The starting design is a helical minibinder of 78 residues, set against a HEAT repeat domain-containing protein from Nocardia, of which the sequence here may be a single domain.

The target: MNTYQRLEPIDRDTALSMIDSGVSESASEAILRLALHDPDLGWVTDRALELLASSDWRIRAVAATALGHLARLHGDIDKERVVPALRALLDDEATAGRAEDALDDITMFAP

The starting binder: SESLRERIARLSGEDRRRLLAFMESVIERVAGPAAAAAAAAELEDFNELYDFIRQIYEEKGESFSDFLKRLIAFVASL

Backbone model:
């Protein structure tokens, strides 16, 4: 059983470097830390939506989780862009569960 | 059309403490008493506990929607 891993605040330059590194674990950590801590909903939403286009399903799945965090923490999200992008992930078993959870977050916290 | 976020924000201090205790009990059931004790010591609010529960469910491959149903029912009971 894994223990809780606290994700700390991150500055944007560090986060972007981690995303650009080509290492999926680094990109995944960065987008989650941005979603949990960066106050700018629009900016982080843009970064998460860009990561939904990744060829790496692990990055796409984590980007979906990040969008769920944004909706929950801000009580708002750009549904016109975010909902269709998450629904597209439902067709892939590797990402469908994370996409469903994020869509549930939107329904519950940012209706 | 009140969101879950708004319902939780309106809870009394007593009911908020009950909600956090419920979430800690979920952690104990799914991840064991050591994880629950760590959560109680380190995590201070709903969002931190929510994130930890999601991490546990994702790691175990369990349906997070089952937790959400329980959460909604618990909040409604307060």
């Amino acid at each position: 059983m894994n223990t809780y891993q606290r994700l700390e605040p991150i500055d944007r330059d560090t986060a972007l470097s981690m995303i650009d590194s080509g290492v999926s674990e680094s990109a995944s950590e960065a987008i989650l830390r941005l979603a949990l801590h960066d106050p700018d909903l629009g900016w982080v939403t843009d970064r998460a939506l860009e990561l939904l286009a990744s060829s790496d399903w692990r990055i796409r799945a984590v980007a979906a989780t990040a969008l769920g965090h944004l909706a929950r923490l801000h009580g708002d999200i750009d549904k016109e862009r975010v909902v269709p992008a998450l629904r597209a992930l439902l067709d892939d078993e590797a990402t469908a569960g994370r996409a469903e959870d994020a869509l549930d977050d939107i329904t519950m916290f940012a209706p | 059309s009140e969101s879950l976020r708004e319902r939780i924000a309106r809870l009394s201090g007593e009911d908020r403490r009950r909600l956090l205790a419920f979430m800690e009990s979920v952690i104990e059931r799914v991840a064991g008493p050591a994880a629950a004790a760590a959560a109680a010591a380190e995590l201070e609010d709903f969002n931190e506990l929510y994130d930890f529960i999601r991490q546990i469910y994702e790691e175990k491959g369990e349906s997070f929607s089952d937790f959400l149903k329980r959460l909604i029912a618990f909040v409604a009971s307060l």

The binder's fourth helix runs through the middle of the interface, meeting target R72, D105 and F109 and reaching the target's N-terminal loop. Its fifth helix lies against target D101, D104 and M108, while the start of its first helix meets the target's C-terminal end. All structures and changes in binding described here are predictions, not measurements. Each trial alters the best design so far, called the parent.

What does Y to F at position 50 do? In the fourth helix, Y50 rests against target R72 and F109 and hydrogen bonds to D105. The change is expected to hurt badly, and the binder can no longer be placed reliably on the target. Since F lacks only the hydroxyl, the bond to D105 is probably important.

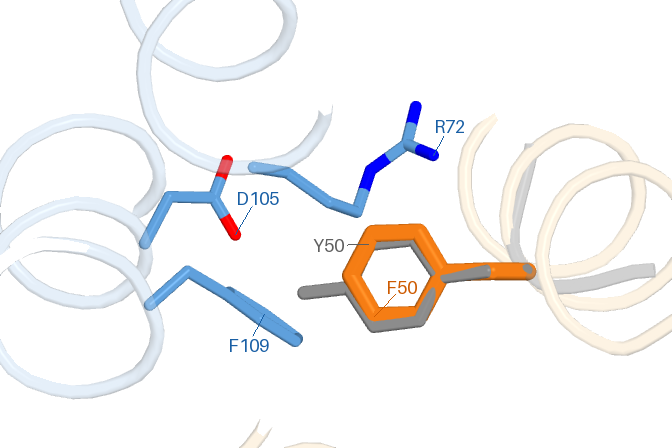
Y to F at position 50 near target R72, D105 and F109, with the old side chain gray, the new one orange and target residues blue. The close-ups each come from a single predicted structure, whose polar contacts are dashed; some don't hold up in repeat predictions, and the text doesn't count them.

How does F to T at position 46 fare? F46, early in the same helix, touches target F109. The calculation strongly disfavors the change and gives no dependable pose to inspect. One possibility is that T, which branches close to the backbone, unsettles the helix.

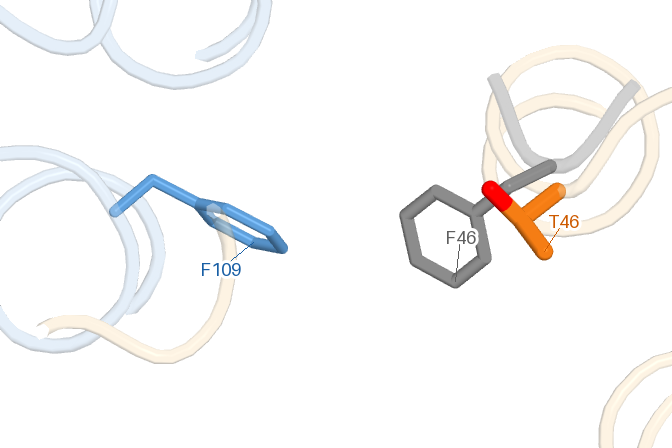
F to T at position 46, beside target F109.

What about L to Q at position 68? L68 sits in the fifth helix, against target D104. This is expected to help greatly, and the Q68 design becomes the parent. Q68 hydrogen bonds to target D105 and the backbone of D101, and leans on M108; elsewhere, binder Q55 gains contact with target Y4. An amide likely suits this acidic stretch because it offers hydrogen bonds that the hydrocarbon side chain of L cannot.

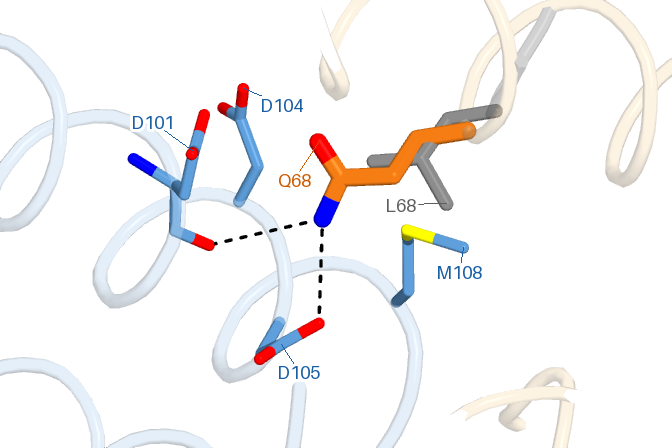
L to Q at position 68, among target D101, D104, D105 and M108.

What comes of S to M at position 3? S3 lies just ahead of the first helix, touching target F109 and P111. The change is disfavored by the calculation. M3 keeps only P111, and neighboring binder L4 loses its backbone hydrogen bond with target M108. The longer side chain may keep the two backbones from settling together.

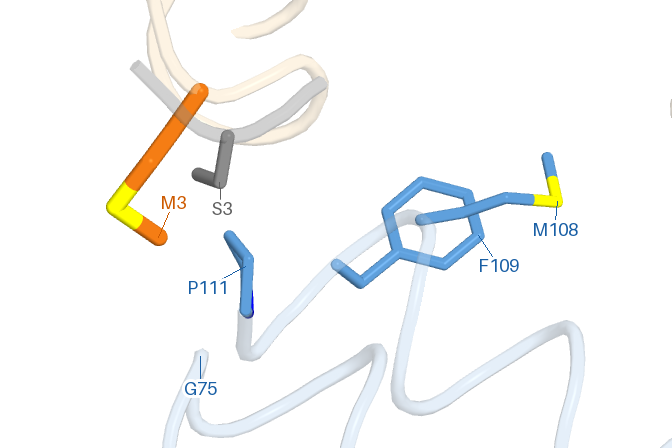
S to M at position 3, with target M108, F109 and P111.

How is Q to H at position 68 received? The parent's Q68 bonds to target D105 and the D101 backbone while touching M108. The swap is expected to hurt, so Q stays. H68 still bonds to D105 and lies against D104 and M108, but the link to the D101 backbone is gone. A rigid ring may be less able than a flexible amide to reach both partners.

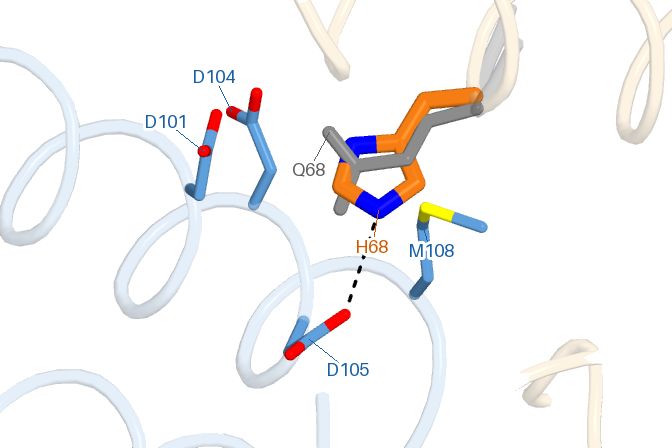
Q to H at position 68, facing target D101, D104, D105 and M108.

What happens with S to E at position 3? This replaces the small residue next to target F109 and P111 with an acid. The calculation disfavors it heavily. As with M, only the P111 contact survives, and binder L4 loses its backbone bond to target M108. These contacts do not explain why E fares worse than M, though its charge may add a cost.

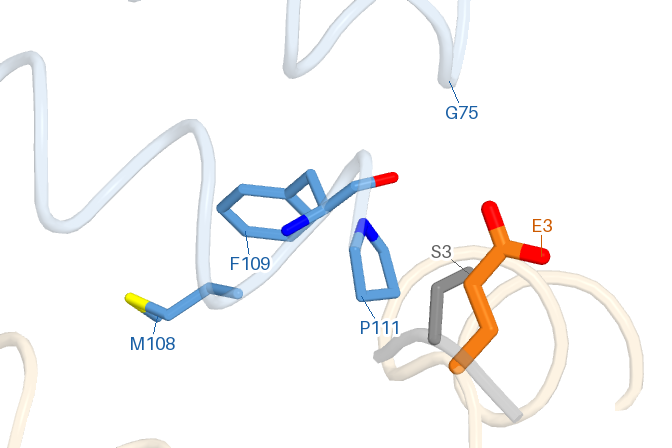
S to E at position 3, near target M108, F109 and P111.

Does F to I at position 52 make a difference? From the fourth helix, F52 lies against T3 and Y4 in the target's N-terminal loop. Predicted binding is about the same, and the parent is retained. I52 touches only Y4, and binder L43 loses its own contact with that residue. This side of the interface seems to tolerate somewhat looser packing.

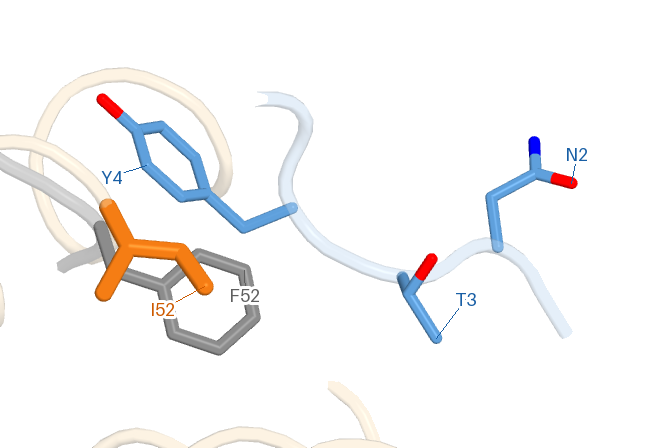
F to I at position 52, alongside target N2, T3 and Y4.

What does Q to K at position 68 bring? A positive charge replaces the amide that bonds to target D105 and the D101 backbone. The change is expected to hurt. K68 forms salt bridges with target D101 and D104 and still touches M108, but the amide's hydrogen bonds disappear. Binder R54 gains a bridge to target D101, while binder Q55 loses its bond to the backbone of target Q5. Well-placed hydrogen bonds appear to matter more here than opposite charge alone.

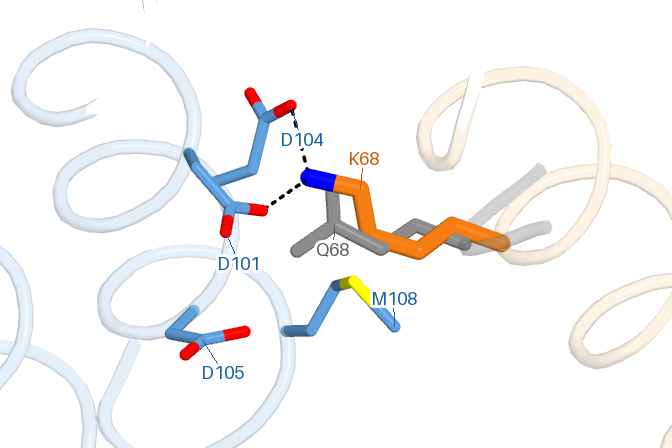
Q to K at position 68, with target D101, D104, D105 and M108.

And F to Q at position 46? This removes the ring that touches target F109. The calculation is essentially indifferent, and F stays in the parent. Q46 makes no lasting contact with the target, so the ring's packing looks dispensable. That suggests the earlier trouble came from T itself, perhaps because it fits a helix less well than either F or Q.

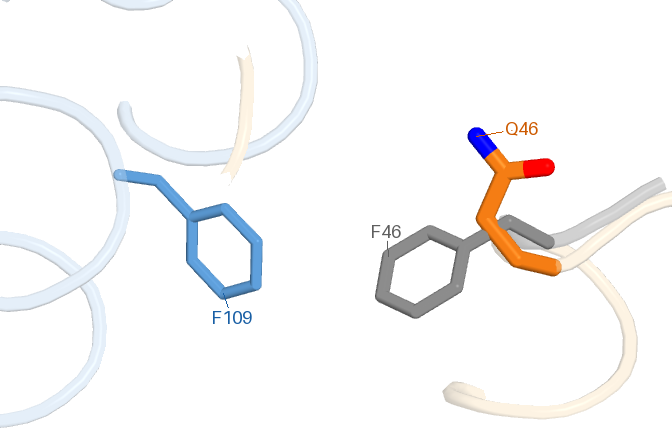
F to Q at position 46, next to target F109.

What is the effect of F to W at position 52? A larger ring replaces the one lying against target T3 and Y4. It is expected neither to help nor to hurt, and is not adopted. W52 contacts just Y4, as I did. With F, I and W faring alike, the target's loop seems undemanding about the shape of this hydrophobic side chain.

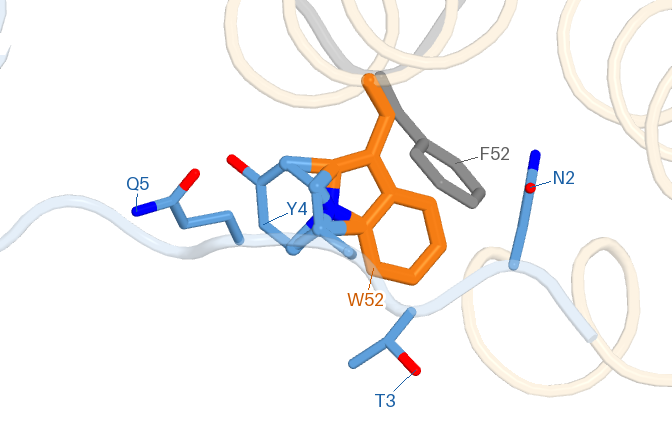
F to W at position 52, beside target N2, T3, Y4 and Q5.

How does Y to M at position 50 turn out? Y50 sets its ring against target R72 and F109 and bonds to D105. The change is strongly disfavored by the calculation, which yields no trustworthy arrangement of the complex. A flexible, nonpolar chain presumably cannot stand in for a flat ring tipped with a hydroxyl.

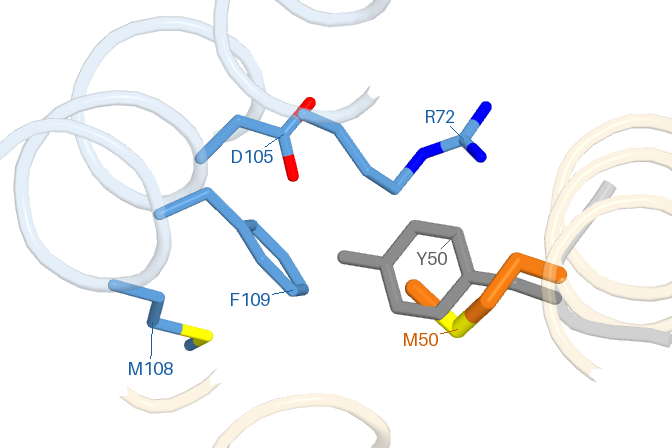
Y to M at position 50, near target R72, D105, M108 and F109.

What follows from N to D at position 47? N47, in the fourth helix, hydrogen bonds to target R72 and touches L73. The calculation favors this change, and D47 joins Q68 in the parent. The hydrogen bond becomes a salt bridge, and the L73 contact remains. Binder R5 also leaves target G75 and bonds to the backbone of R72, bringing like charges close. The likely gain is that D adds attraction to R72 with almost no change of shape.

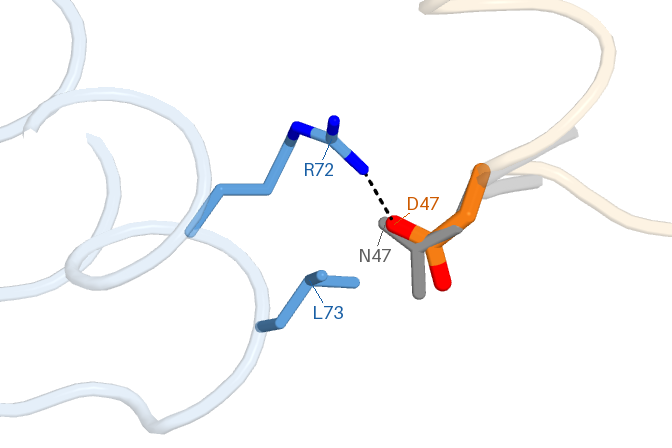
N to D at position 47, with target R72 and L73.

Where does R to T at position 54 lead? In this parent, R54 of the fourth helix touches target H69 and forms a salt bridge with D105, but also sits near the positive R72. The prediction is about level, so R stays. T54 retains only H69. Binder E62 and S63 gain hydrogen bonds to target R98 and D101, respectively, while some packing on the target's N-terminal loop is lost. The new bonds and the relief of repulsion may offset the missing bridge.

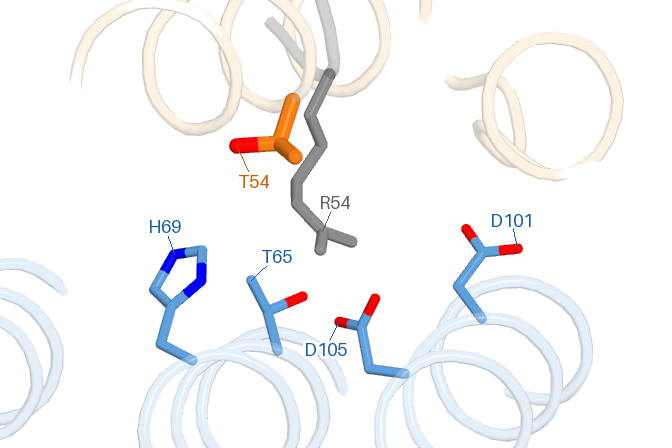
R to T at position 54, among target T65, H69, D101 and D105.

What about L to P at position 4? At the start of the first helix, L4 nestles against target M108 and F109, and its backbone hydrogen bonds to that of M108. This is expected to hurt a great deal. P4 still touches M108, but the bond is lost, and neither it nor binder S3 reaches F109, although binder R5 now does. P has no backbone NH to donate and restricts the chain's shape, either of which could explain the result.

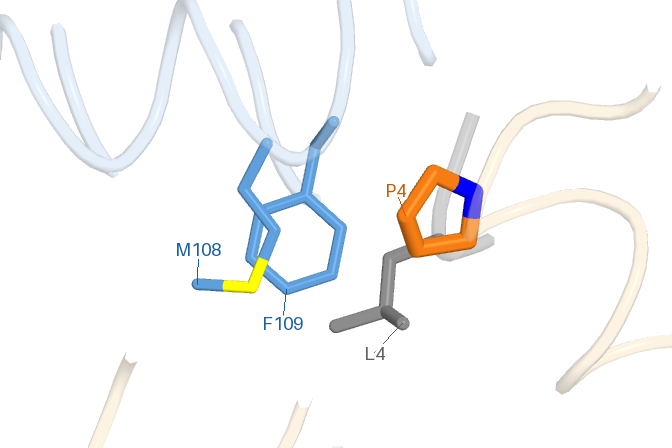
L to P at position 4, beside target M108 and F109.

Does R to L at position 5 shift the balance? R5, in the first helix, bonds to the backbone of target R72 while lying near its positive charge. The calculation shows no real preference, and the parent stands. L5 rests against target R72 and F109, while binder D51 trades its salt bridge with R72 for a hydrogen bond to target Y4. The gains and losses may roughly cancel.

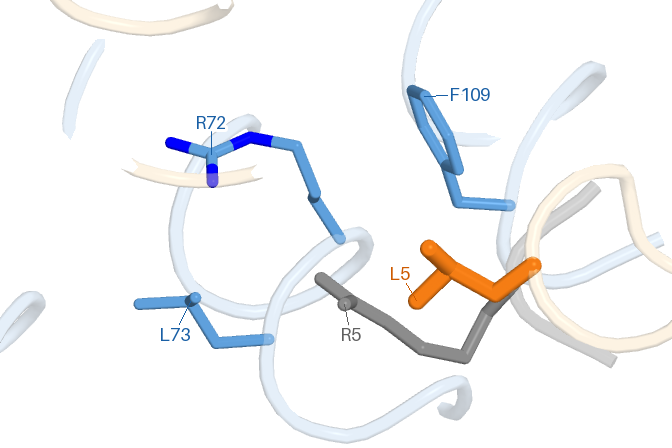
R to L at position 5, near target R72, L73 and F109.

How does E to Q at position 58 play out? Late in the fourth helix, E58 lies along target R98 and forms a salt bridge with it. Expected binding hardly moves, and E is kept. Q58 preserves the packing without the charge pair, and binder S65 gains a hydrogen bond to target D101. Either the bridge contributes little, or the new bond may make up for it.

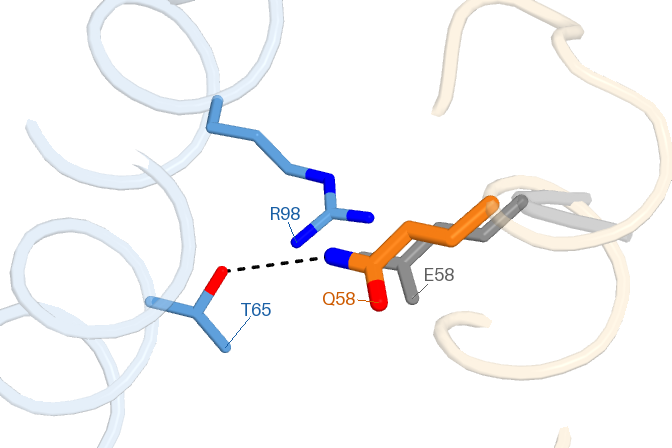
E to Q at position 58, with target T65 and R98.

What does Y to W at position 50 do? The parent's Y50 contacts target R72 and F109, with a hydrogen bond to D105. The change is disfavored by the calculation, though less severely than F or M at this position. W50 keeps R72 and F109 and adds M108, but makes no bond to D105. Its broader ring probably recovers only part of what the hydroxyl provides.

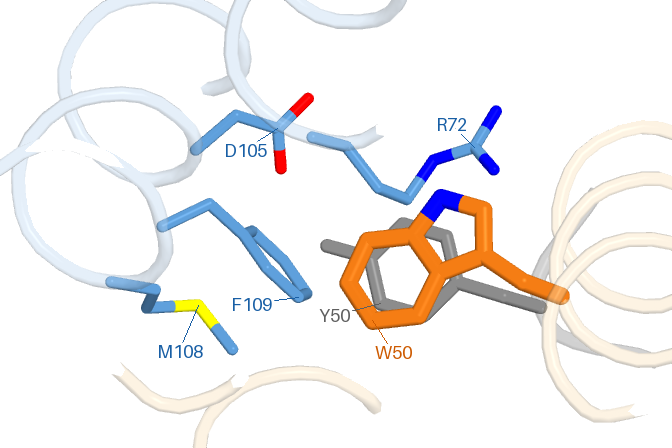
Y to W at position 50, facing target R72, D105, M108 and F109.

And R to E at position 5? This reverses the charge of the residue bonded to the backbone of target R72. The result is effectively neutral in the calculation, and the change is not carried forward. E5 touches target F109, with both the bond and the like-charge encounter at R72 gone. Since positive, negative and nonpolar residues fare similarly, this side chain seems to decide little.

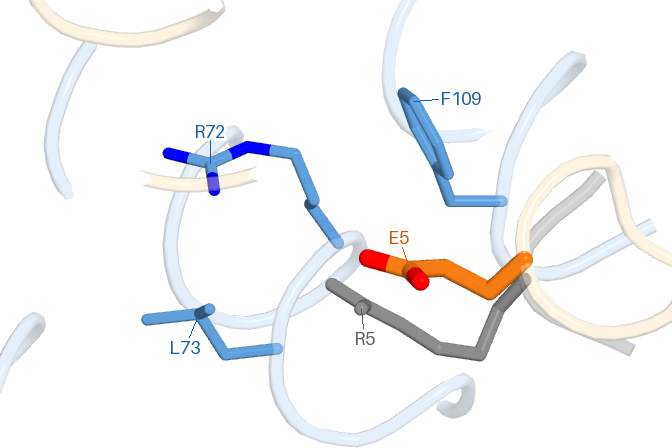
R to E at position 5, alongside target R72, L73 and F109.

What happens with Q to L at position 68? This restores the starting residue, now with D47 present, in place of the amide that engages target D101, D105 and M108. It is expected to hurt severely. L68 touches only D104, and binder Q55 gives up contact with target Y4 for a bond to the backbone of T3. The reversal supports the idea that Q68's hydrogen bonds underlie its advantage.

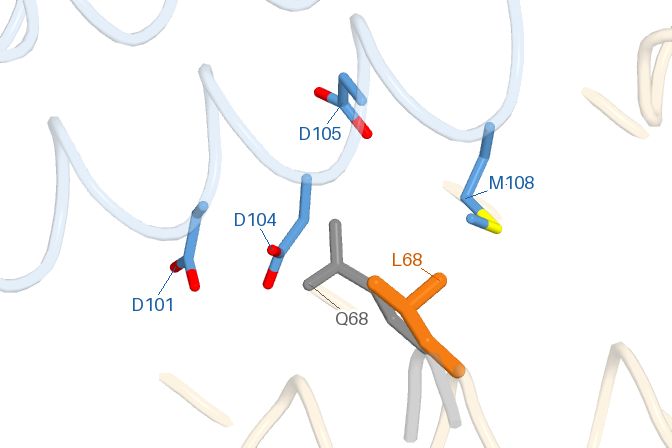
Q to L at position 68, among target D101, D104, D105 and M108.

The best design overall carries L to Q at position 68 and N to D at position 47. The calculation strongly favors it over the start and models its interface with confidence.

Its sequence: SESLRERIARLSGEDRRRLLAFMESVIERVAGPAAAAAAAAELEDFDELYDFIRQIYEEKGESFSDFQKRLIAFVASL

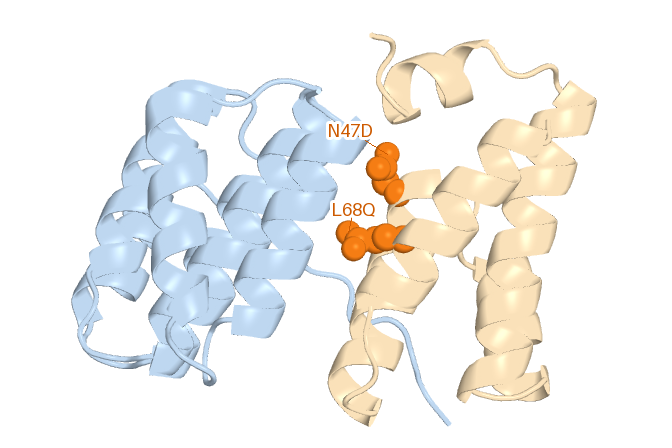
The final complex, with the target pale blue, the binder pale orange and the changed side chains, D47 and Q68, as orange spheres.

The predictions favor a binder that offers neutral hydrogen bond donors to the target's acidic helix. At binder position 50 that means Y, with its hydroxyl on target D105 and its ring against R72 and F109; W is disfavored, and F and M much more so. At position 68 it means Q, which reaches D105 and the D101 backbone; H and K fall short, and L falls far short. At position 47, D is preferred to N as a partner for target R72.

The predictions also favor keeping binder S3 and L4, which preserve the backbone bond to target M108. Binder positions 5, 52, 54 and 58 accept the substitutions tried, and position 46 accepts Q, so a visible contact is not always a necessary one. The changes to avoid, by these calculations, are long side chains such as M or E at position 3, P at position 4, T at position 46, and replacements that give up the hydrogen bonds of Y50 or Q68.